Engineer: The target is an opioid growth factor receptor (OGFr) conserved domain-containing protein from Gammaproteobacteria.

Target sequence: MQNFSPLLQFYANQIPDTHGRYIEDIWEFNHQKLEYTHNFIQWIFPLEVMSRYHPSPVLTKQDRLDFAHSDLLKQHQQKSLDVMLDFWGMVRDGLNIVEKGILTKKEYTWLKPHDHNQLRMTRTIHSLALCDQLELALSLQQALLVIADKYGNVSPKIFDYWLSATSVPSLDR

Starting nanobody, numbered sequentially rather than by an antibody scheme: QLQLVESGGGLVQAGGSMRLSCAASRNIGNIDVGWHRQAPGKQRELVAKIILKYTSYADSVKGRFTISRDNTKNTVYLQMNSLKVEDTAVYYCAALESSTGTLYWGQGTQVTVSS

Modelled complex:
Amino acid sequence: MQNFSPLLQFYANQIPDTHGRYIEDIWEFNHQKLEYTHNFIQWIFPLEVMSRYHPSPVLTKQDRLDFAHSDLLKQHQQKSLDVMLDFWGMVRDGLNIVEKGILTKKEYTWLKPHDHNQLRMTRTIHSLALCDQLELALSLQQALLVIADKYGNVSPKIFDYWLSATSVPSLDR
Amino acid sequence: QLQLVESGGGLVQAGGSMRLSCAASRNIGNIDVGWHRQAPGKQRELVAKIILKYTSYADSVKGRFTISRDNTKNTVYLQMNSLKVEDTAVYYCAALESSTGTLYWGQGTQVTVSS
Repeated sequence: MQNFSPLLQFYANQIPDTHGRYIEDIWEFNHQKLEYTHNFIQWIFPLEVMSRYHPSPVLTKQDRLDFAHSDLLKQHQQKSLDVMLDFWGMVRDGLNIVEKGILTKKEYTWLKPHDHNQLRMTRTIHSLALCDQLELALSLQQALLVIADKYGNVSPKIFDYWLSATSVPSLDR
Repeated sequence: QLQLVESGGGLVQAGGSMRLSCAASRNIGNIDVGWHRQAPGKQRELVAKIILKYTSYADSVKGRFTISRDNTKNTVYLQMNSLKVEDTAVYYCAALESSTGTLYWGQGTQVTVSS
């Protein structure tokens, strides 16, 4: 057995998060629960730094190496992505990410100038890049810019966050 | 299969300017491209990116480098001004083909900035 950290044991569906949820439980959230639950996104898209406002799991350099060598962990991150894409009005086939149909700002509030899902999207891009899934991170980044330009009125500062989110710390230091 | 060919590199004195080109082998419509660089013994880092009308730059090059494109020539440019010795690297372009999600890389072009 690999000596996975608690975060990666959660990601492998071996133990629950600090709220008693397995990753499979989060994959079964309906859209209302995805919108109004504020403490799951840090578990399915962990970053290398703690959340500014809440304690959150932290992805270590060793965690990133273990992710890079685990098809299971990458598969689970892709499943987590597909759950969030569906919630945000998108669908994925491999590296191709597109909107499911015509999106409105009323139904998909992340298309408004400011919405908390835009920061979740930034986190998702960054976490994918941290976890050795750079091509998928780039595909998500492109899809968000294209879709937001087509249907939305998203603040230019949010575009800057999305564009910058694929820049991650080096593992070779 | 998409091929990317970088050109325009070479030797330049500090404070000088240089323009890199990244030419795509076929028309892929609106070319979304990132310029990366790799100095000896360092990891490859993103320098500039263009997606649709939106551009982004690494902090180390903001105000000095400008990315642009000419879709009629299937070419993306990196204009580099006020060059520093620290800008010495092999510069690579990368393009994402949106229909397949495939990331393509060029062979690289050497930029050397002498003091």

Analyst: All structures and outcomes here are computed predictions, not measurements, and real binding may differ.

Engineer: What does L96->D + T100->M do in the binder's CDR3?

Analyst: It is predicted to diminish binding. Binder L96 rests against target S139 and Q142, while T100 has no lasting contact. The variant cannot be placed reliably on the target. Putting a charge where leucine packs may be costly, but the two mutations are not separated.

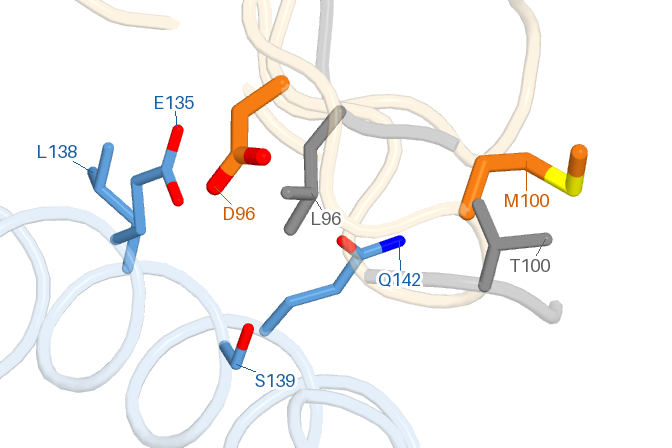
L96->D + T100->M with target E135, L138, S139 and Q142; old side chains are gray, new ones orange and target residues blue. Only one of the repeated predictions is pictured each time, with dashes for its possible hydrogen bonds; a bond that most other predictions lack is treated as absent in the text.

Engineer: How about S56->T in CDR2 with S98->T in CDR3?

Analyst: The predicted effect of S56->T + S98->T is neutral. Binder T56 leans on target L163 just as serine does. Binder S98 only grazes target N96 and Q142, whereas T98 packs against Q142 and hydrogen-bonds to it. That brings no evident advantage, so the starting design remains the baseline.

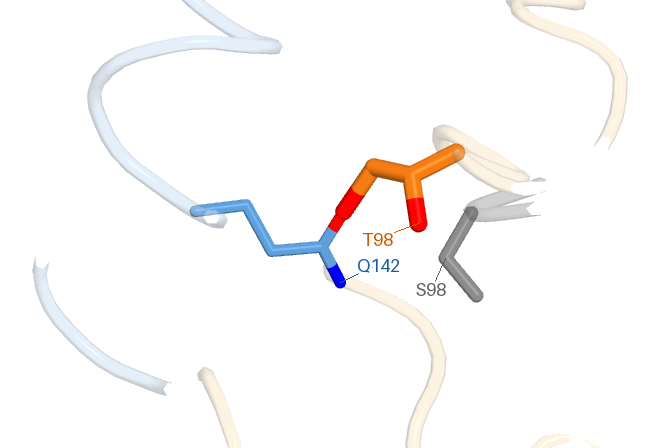
S98->T with target Q142.

Engineer: And T55->Y in CDR2?

Analyst: This variant is a poorer predicted binder. Binder T55 only brushes target L163, and with tyrosine the complex becomes uncertain. So faint a contact explains little, though the large ring might disturb neighboring CDR2 residues.

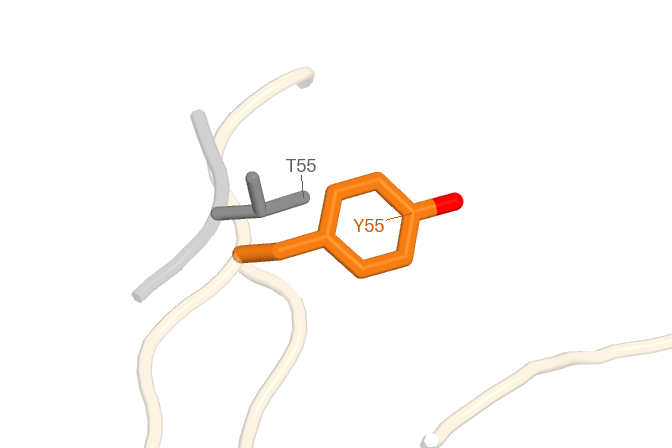
T55->Y in the binder.

Engineer: What happens next door with Y54->L?

Analyst: The predicted effect is negative. Binder Y54 hydrogen-bonds to target D149 and lies against F159, while the leucine variant has no dependable binding geometry. Leucine is hydrophobic but offers neither a hydroxyl for the carboxylate nor an aromatic ring for the phenylalanine, and either loss could matter.

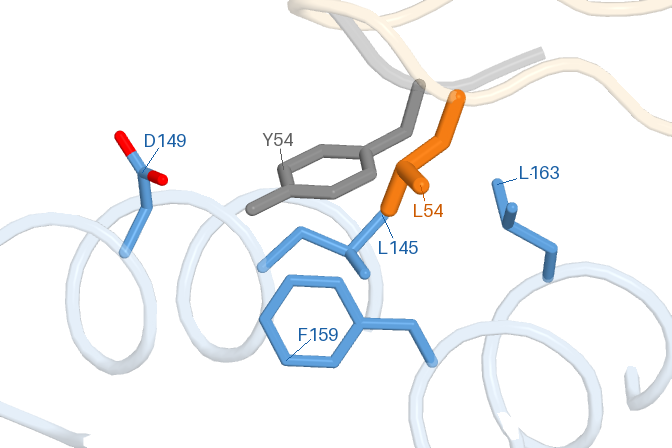
Y54->L with target L145, D149, F159 and L163.

Engineer: What about Y54->N + S56->F?

Analyst: The pair is predicted to diminish binding. In the baseline, binder Y54 reaches target D149 and F159, and S56 sits against target L163. The new contacts are unresolved. Asparagine may be too short to stand in for tyrosine, and phenylalanine may crowd the space serine occupies.

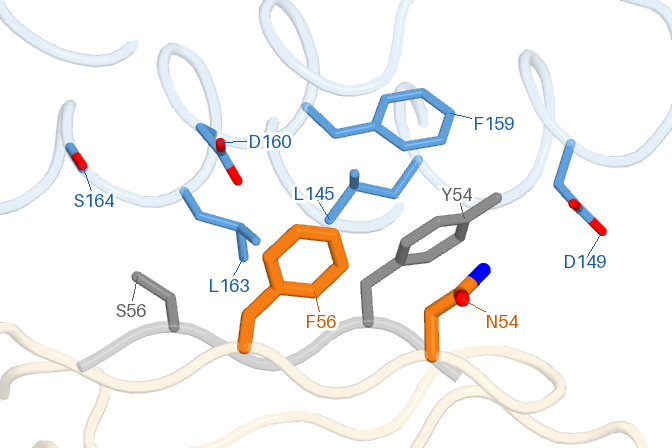
Y54->N + S56->F with target L145, D149, F159, D160, L163 and S164.

Engineer: How does S99->L in CDR3 fare?

Analyst: It gives a poorer predicted binder. Binder S99 scarcely meets target N96, and the variant finds no convincing placement. The contacts do not explain this, although a small polar residue may suit this loop better than leucine.

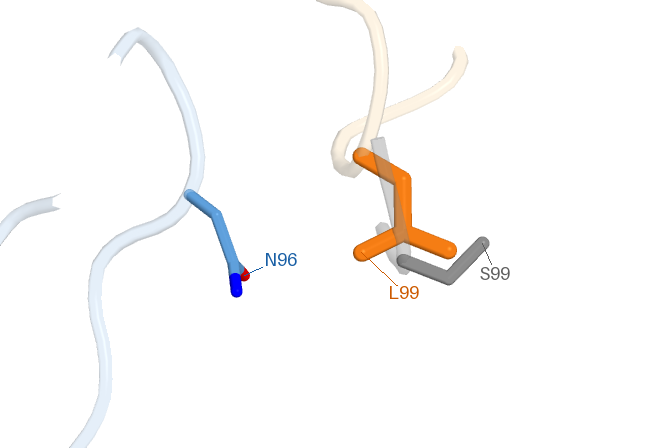
S99->L with target N96.

Engineer: What is the effect of Y54->M?

Analyst: The predicted effect is negative, so the starting design is still the baseline. Tyrosine's hydrogen bond to target D149 and packing against F159 give way to an uncertain complex. Methionine is long and flexible, but presumably cannot replace a flat ring tipped with a hydrogen-bond donor.

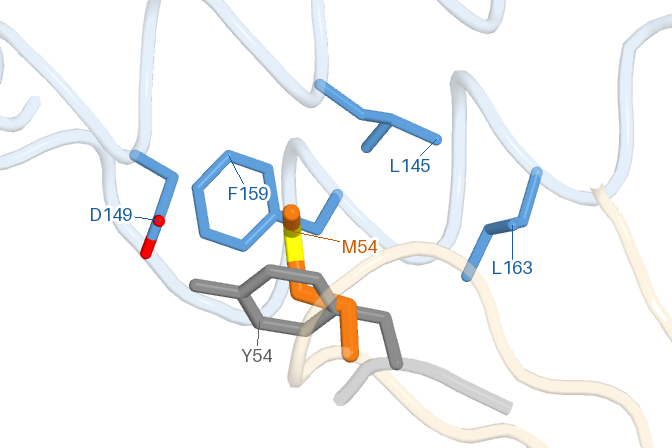
Y54->M with target L145, D149, F159 and L163.

Engineer: And S56->N?

Analyst: It is predicted to boost binding greatly and becomes the baseline. Binder N56 keeps the packing against target L163 and adds a hydrogen bond to S164, although binder L103 loses its packing against target E135. The amide reaches farther than the hydroxyl of serine or threonine, which plausibly lets it engage S164 without phenylalanine's bulk.

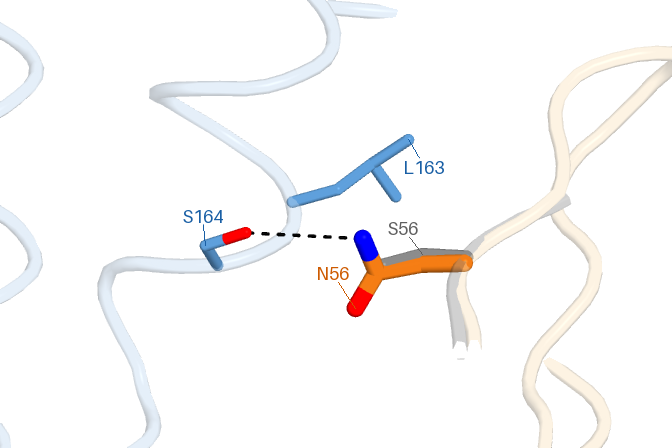
S56->N with target L163 and S164.

Engineer: From that baseline, what does I51->L + L96->T + S98->N do?

Analyst: The result is a far poorer predicted binder. In the baseline, binder I51 of CDR2 nestles among target Q141, Q142, L145 and L163. In CDR3, L96 meets target L138 and S98 hydrogen-bonds to target Q142. No trustworthy arrangement emerges for the variant. Shifted branching at 51, less hydrophobic surface at 96 or altered bonding at 98 could each contribute.

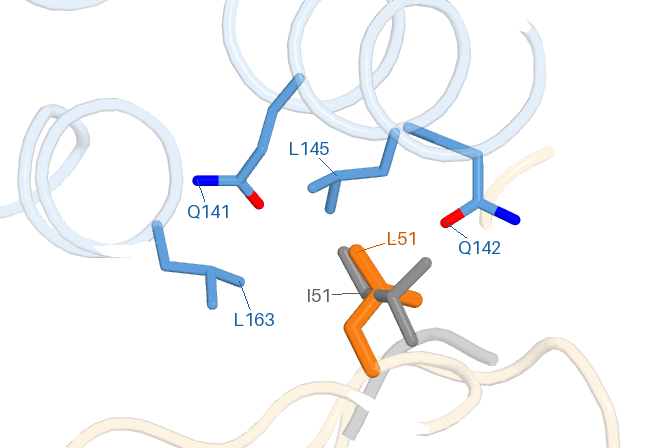
I51->L with target Q141, Q142, L145 and L163.

Engineer: What about T100->F in CDR3?

Analyst: Predicted binding is essentially unchanged, and the baseline stays. Binder T100 skims target L95, and phenylalanine finds no stable partner. Elsewhere, a backbone hydrogen bond to target Q142 passes from binder N30 to D32, binder L103 gains packing against target L138, and binder Q43 loses its bond to target D172. These shifts may cancel out.

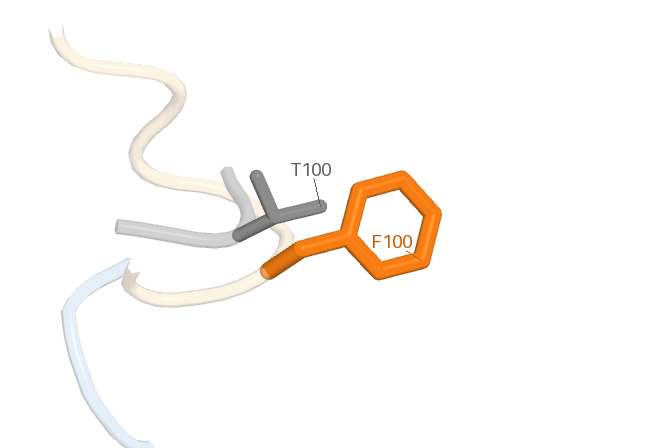
T100->F in the binder.

Engineer: How does N30->D + D32->N in CDR1 turn out?

Analyst: The predicted effect is positive, and both mutations join the baseline. Binder position 30 gives up its backbone hydrogen bond to target Q142. But where D32 hardly engages the target, N32 hydrogen-bonds to target Q141 and the backbone of L138, packs against Q142, and bonds to it through its own backbone. Binder L103 also gains packing against target E135 and L138, with a backbone bond to E135.

An amide can donate hydrogen bonds to a backbone carbonyl, which a carboxylate cannot. That makes N32 a plausible contributor, though this pair does not isolate it.

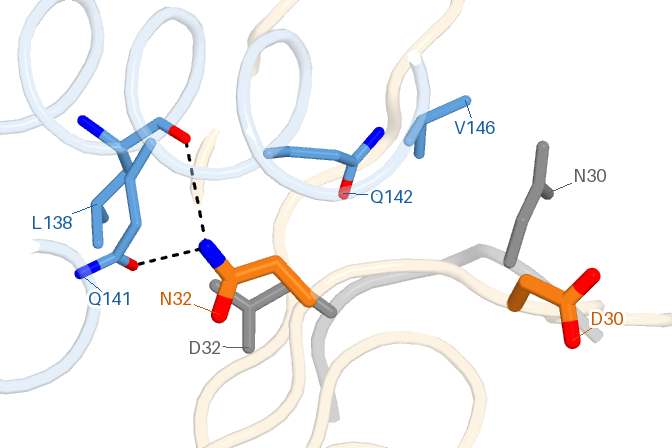
N30->D + D32->N with target L138, Q141, Q142 and V146.

Engineer: What does L52->V do in CDR2?

Analyst: Its predicted effect is neutral, so leucine stays. Both side chains lie against target V146 and D149, suggesting that this spot tolerates a smaller aliphatic residue. Binder K49 gains a hydrogen bond to target T166 but stops packing against Q141, and binder L103 stops packing against target E135.

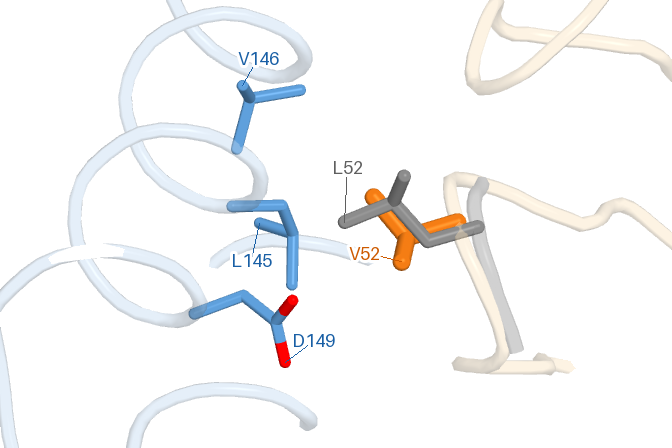
L52->V with target L145, V146 and D149.

Engineer: And Y54->W?

Analyst: It is predicted to diminish binding sharply. Binder Y54 now fits against target L145, D149 and F159 while hydrogen-bonding to D149, and the tryptophan variant has no reliable fit. Aromatic character alone seems insufficient, perhaps because the indole is wider and holds its donor in a different place.

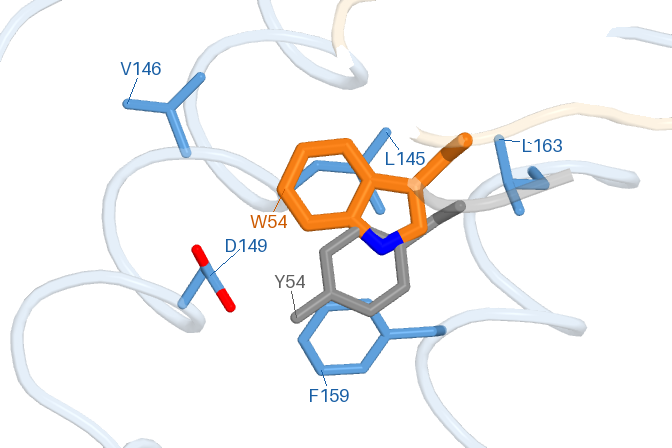
Y54->W with target L145, V146, D149, F159 and L163.

Engineer: What comes of N32->D + N56->D?

Analyst: The predicted effect is strongly negative. Binder N32 bonds to target L138, Q141 and Q142, and binder N56 packs against target L163 and bonds to S164. With aspartates, the interface is unresolved. Their shapes are similar, so lost donors and added negative charge are likely causes. Earlier baselines accommodate D32, which hints at D56 or the accumulated charge, now including binder D30.

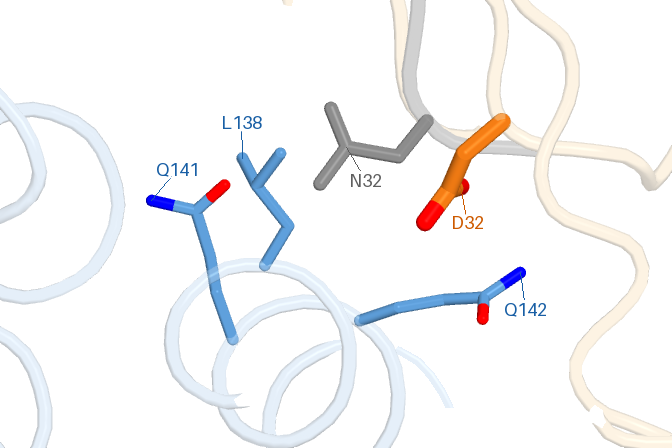
N32->D with target L138, Q141 and Q142.

Engineer: How about T100->S?

Analyst: This is neither a better nor a poorer predicted binder, and threonine is kept. Both residues make only glancing contact with target L95. Together with the phenylalanine variant, this suggests that binder position 100 contributes little to the interface.

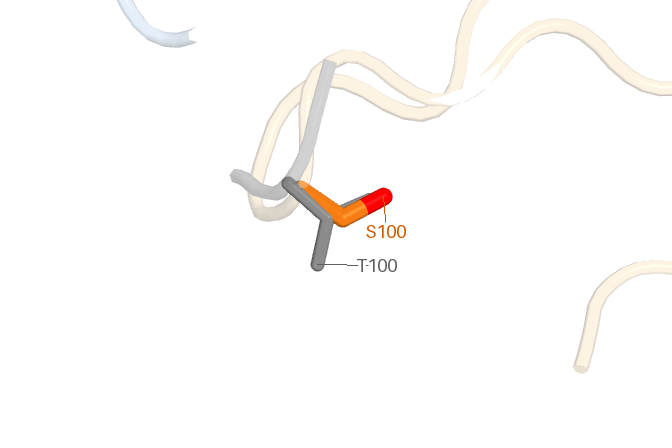
T100->S in the binder.

Engineer: What does L96->Y + S98->G + L103->M do in CDR3?

Analyst: It is predicted to boost binding, and all three mutations enter the baseline. Binder L96 packs against target L138, S139 and Q142, whereas Y96 covers E135, L138 and S139 and hydrogen-bonds to S139 and the E135 backbone. Binder G98, like serine, only skirts the target. Binder M103 merely brushes target L138, giving up leucine's packing against L134, E135 and L138 and its backbone bond to E135.

Elsewhere, binder K49 trades packing against target Q141 for hydrogen bonds to T166 and the L163 backbone, and binder N32 loses its packing and backbone bond with target Q142. Tyrosine's ring and hydroxyl may suit this partly polar patch, and glycine may let the loop adjust, but no single mutation can take the credit.

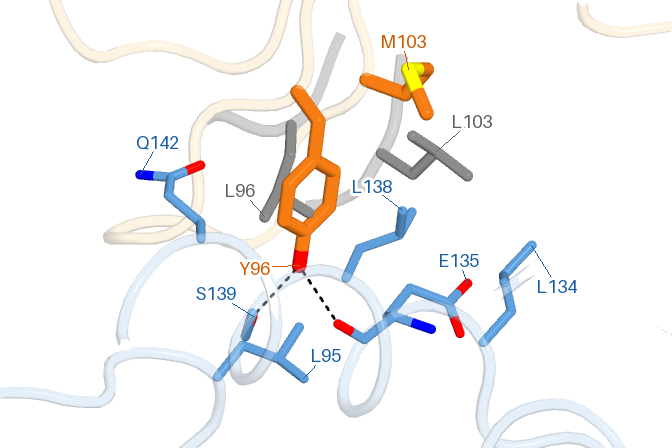
L96->Y + L103->M with target L95, L134, E135, L138, S139 and Q142.

Engineer: And Y54->N + M103->I?

Analyst: That variant is a much poorer predicted binder. Binder Y54 packs against target L145, D149 and F159 and bonds to D149, while M103 has only a marginal contact with target L138. The replacements cannot be positioned with confidence. Losing tyrosine is the likelier cause, given the single mutations at 54, but isoleucine may contribute.

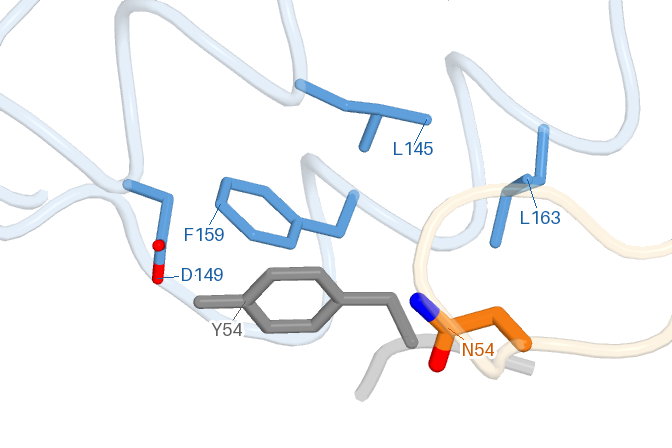
Y54->N with target L145, D149, F159 and L163.

Engineer: Which design comes out best overall?

Analyst: The one carrying N30->D + D32->N + S56->N + L96->Y + S98->G + L103->M. It is a far better predicted binder than the start, and its interface is modelled with confidence.

Final sequence: QLQLVESGGGLVQAGGSMRLSCAASRNIGDINVGWHRQAPGKQRELVAKIILKYTNYADSVKGRFTISRDNTKNTVYLQMNSLKVEDTAVYYCAAYEGSTGTMYWGQGTQVTVSS

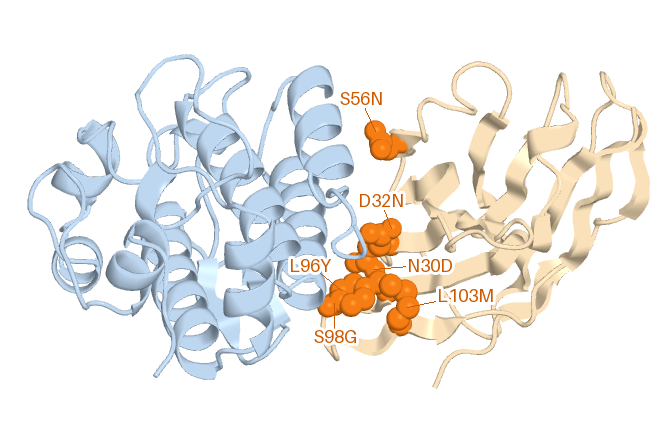
The whole final complex, with the target pale blue, the binder pale orange and side chains that differ from the start as orange spheres.

Engineer: What does this target want from a binder?

Analyst: The predictions favor hydrophobic packing on a largely helical surface, bordered by well-placed hydrogen bonds. CDR2 carries much of it. Aliphatic I51 meets target L145 and L163, and leucine or valine at binder position 52 meets target V146 and D149. Binder Y54 supplies a ring for target L145 and F159 and a hydroxyl for D149. An asparagine at binder position 56, reaching target S164, gives the clearest gain from a single mutation. Binder K49 bonds to target Q141, T166 and the L163 backbone, though no variant tests it.

Beyond CDR2, the predictions favor an amide at binder position 32 facing target Q141, and tyrosine at 96 against target E135, L138 and S139, each supported only in combination with other mutations. Binder position 100 is tolerant. They argue against replacing Y54, even with tryptophan, and against tyrosine at 55 or leucine at 99. Aspartates at 32 and 56 together also look unfavorable, as does, less certainly, aspartate at 96.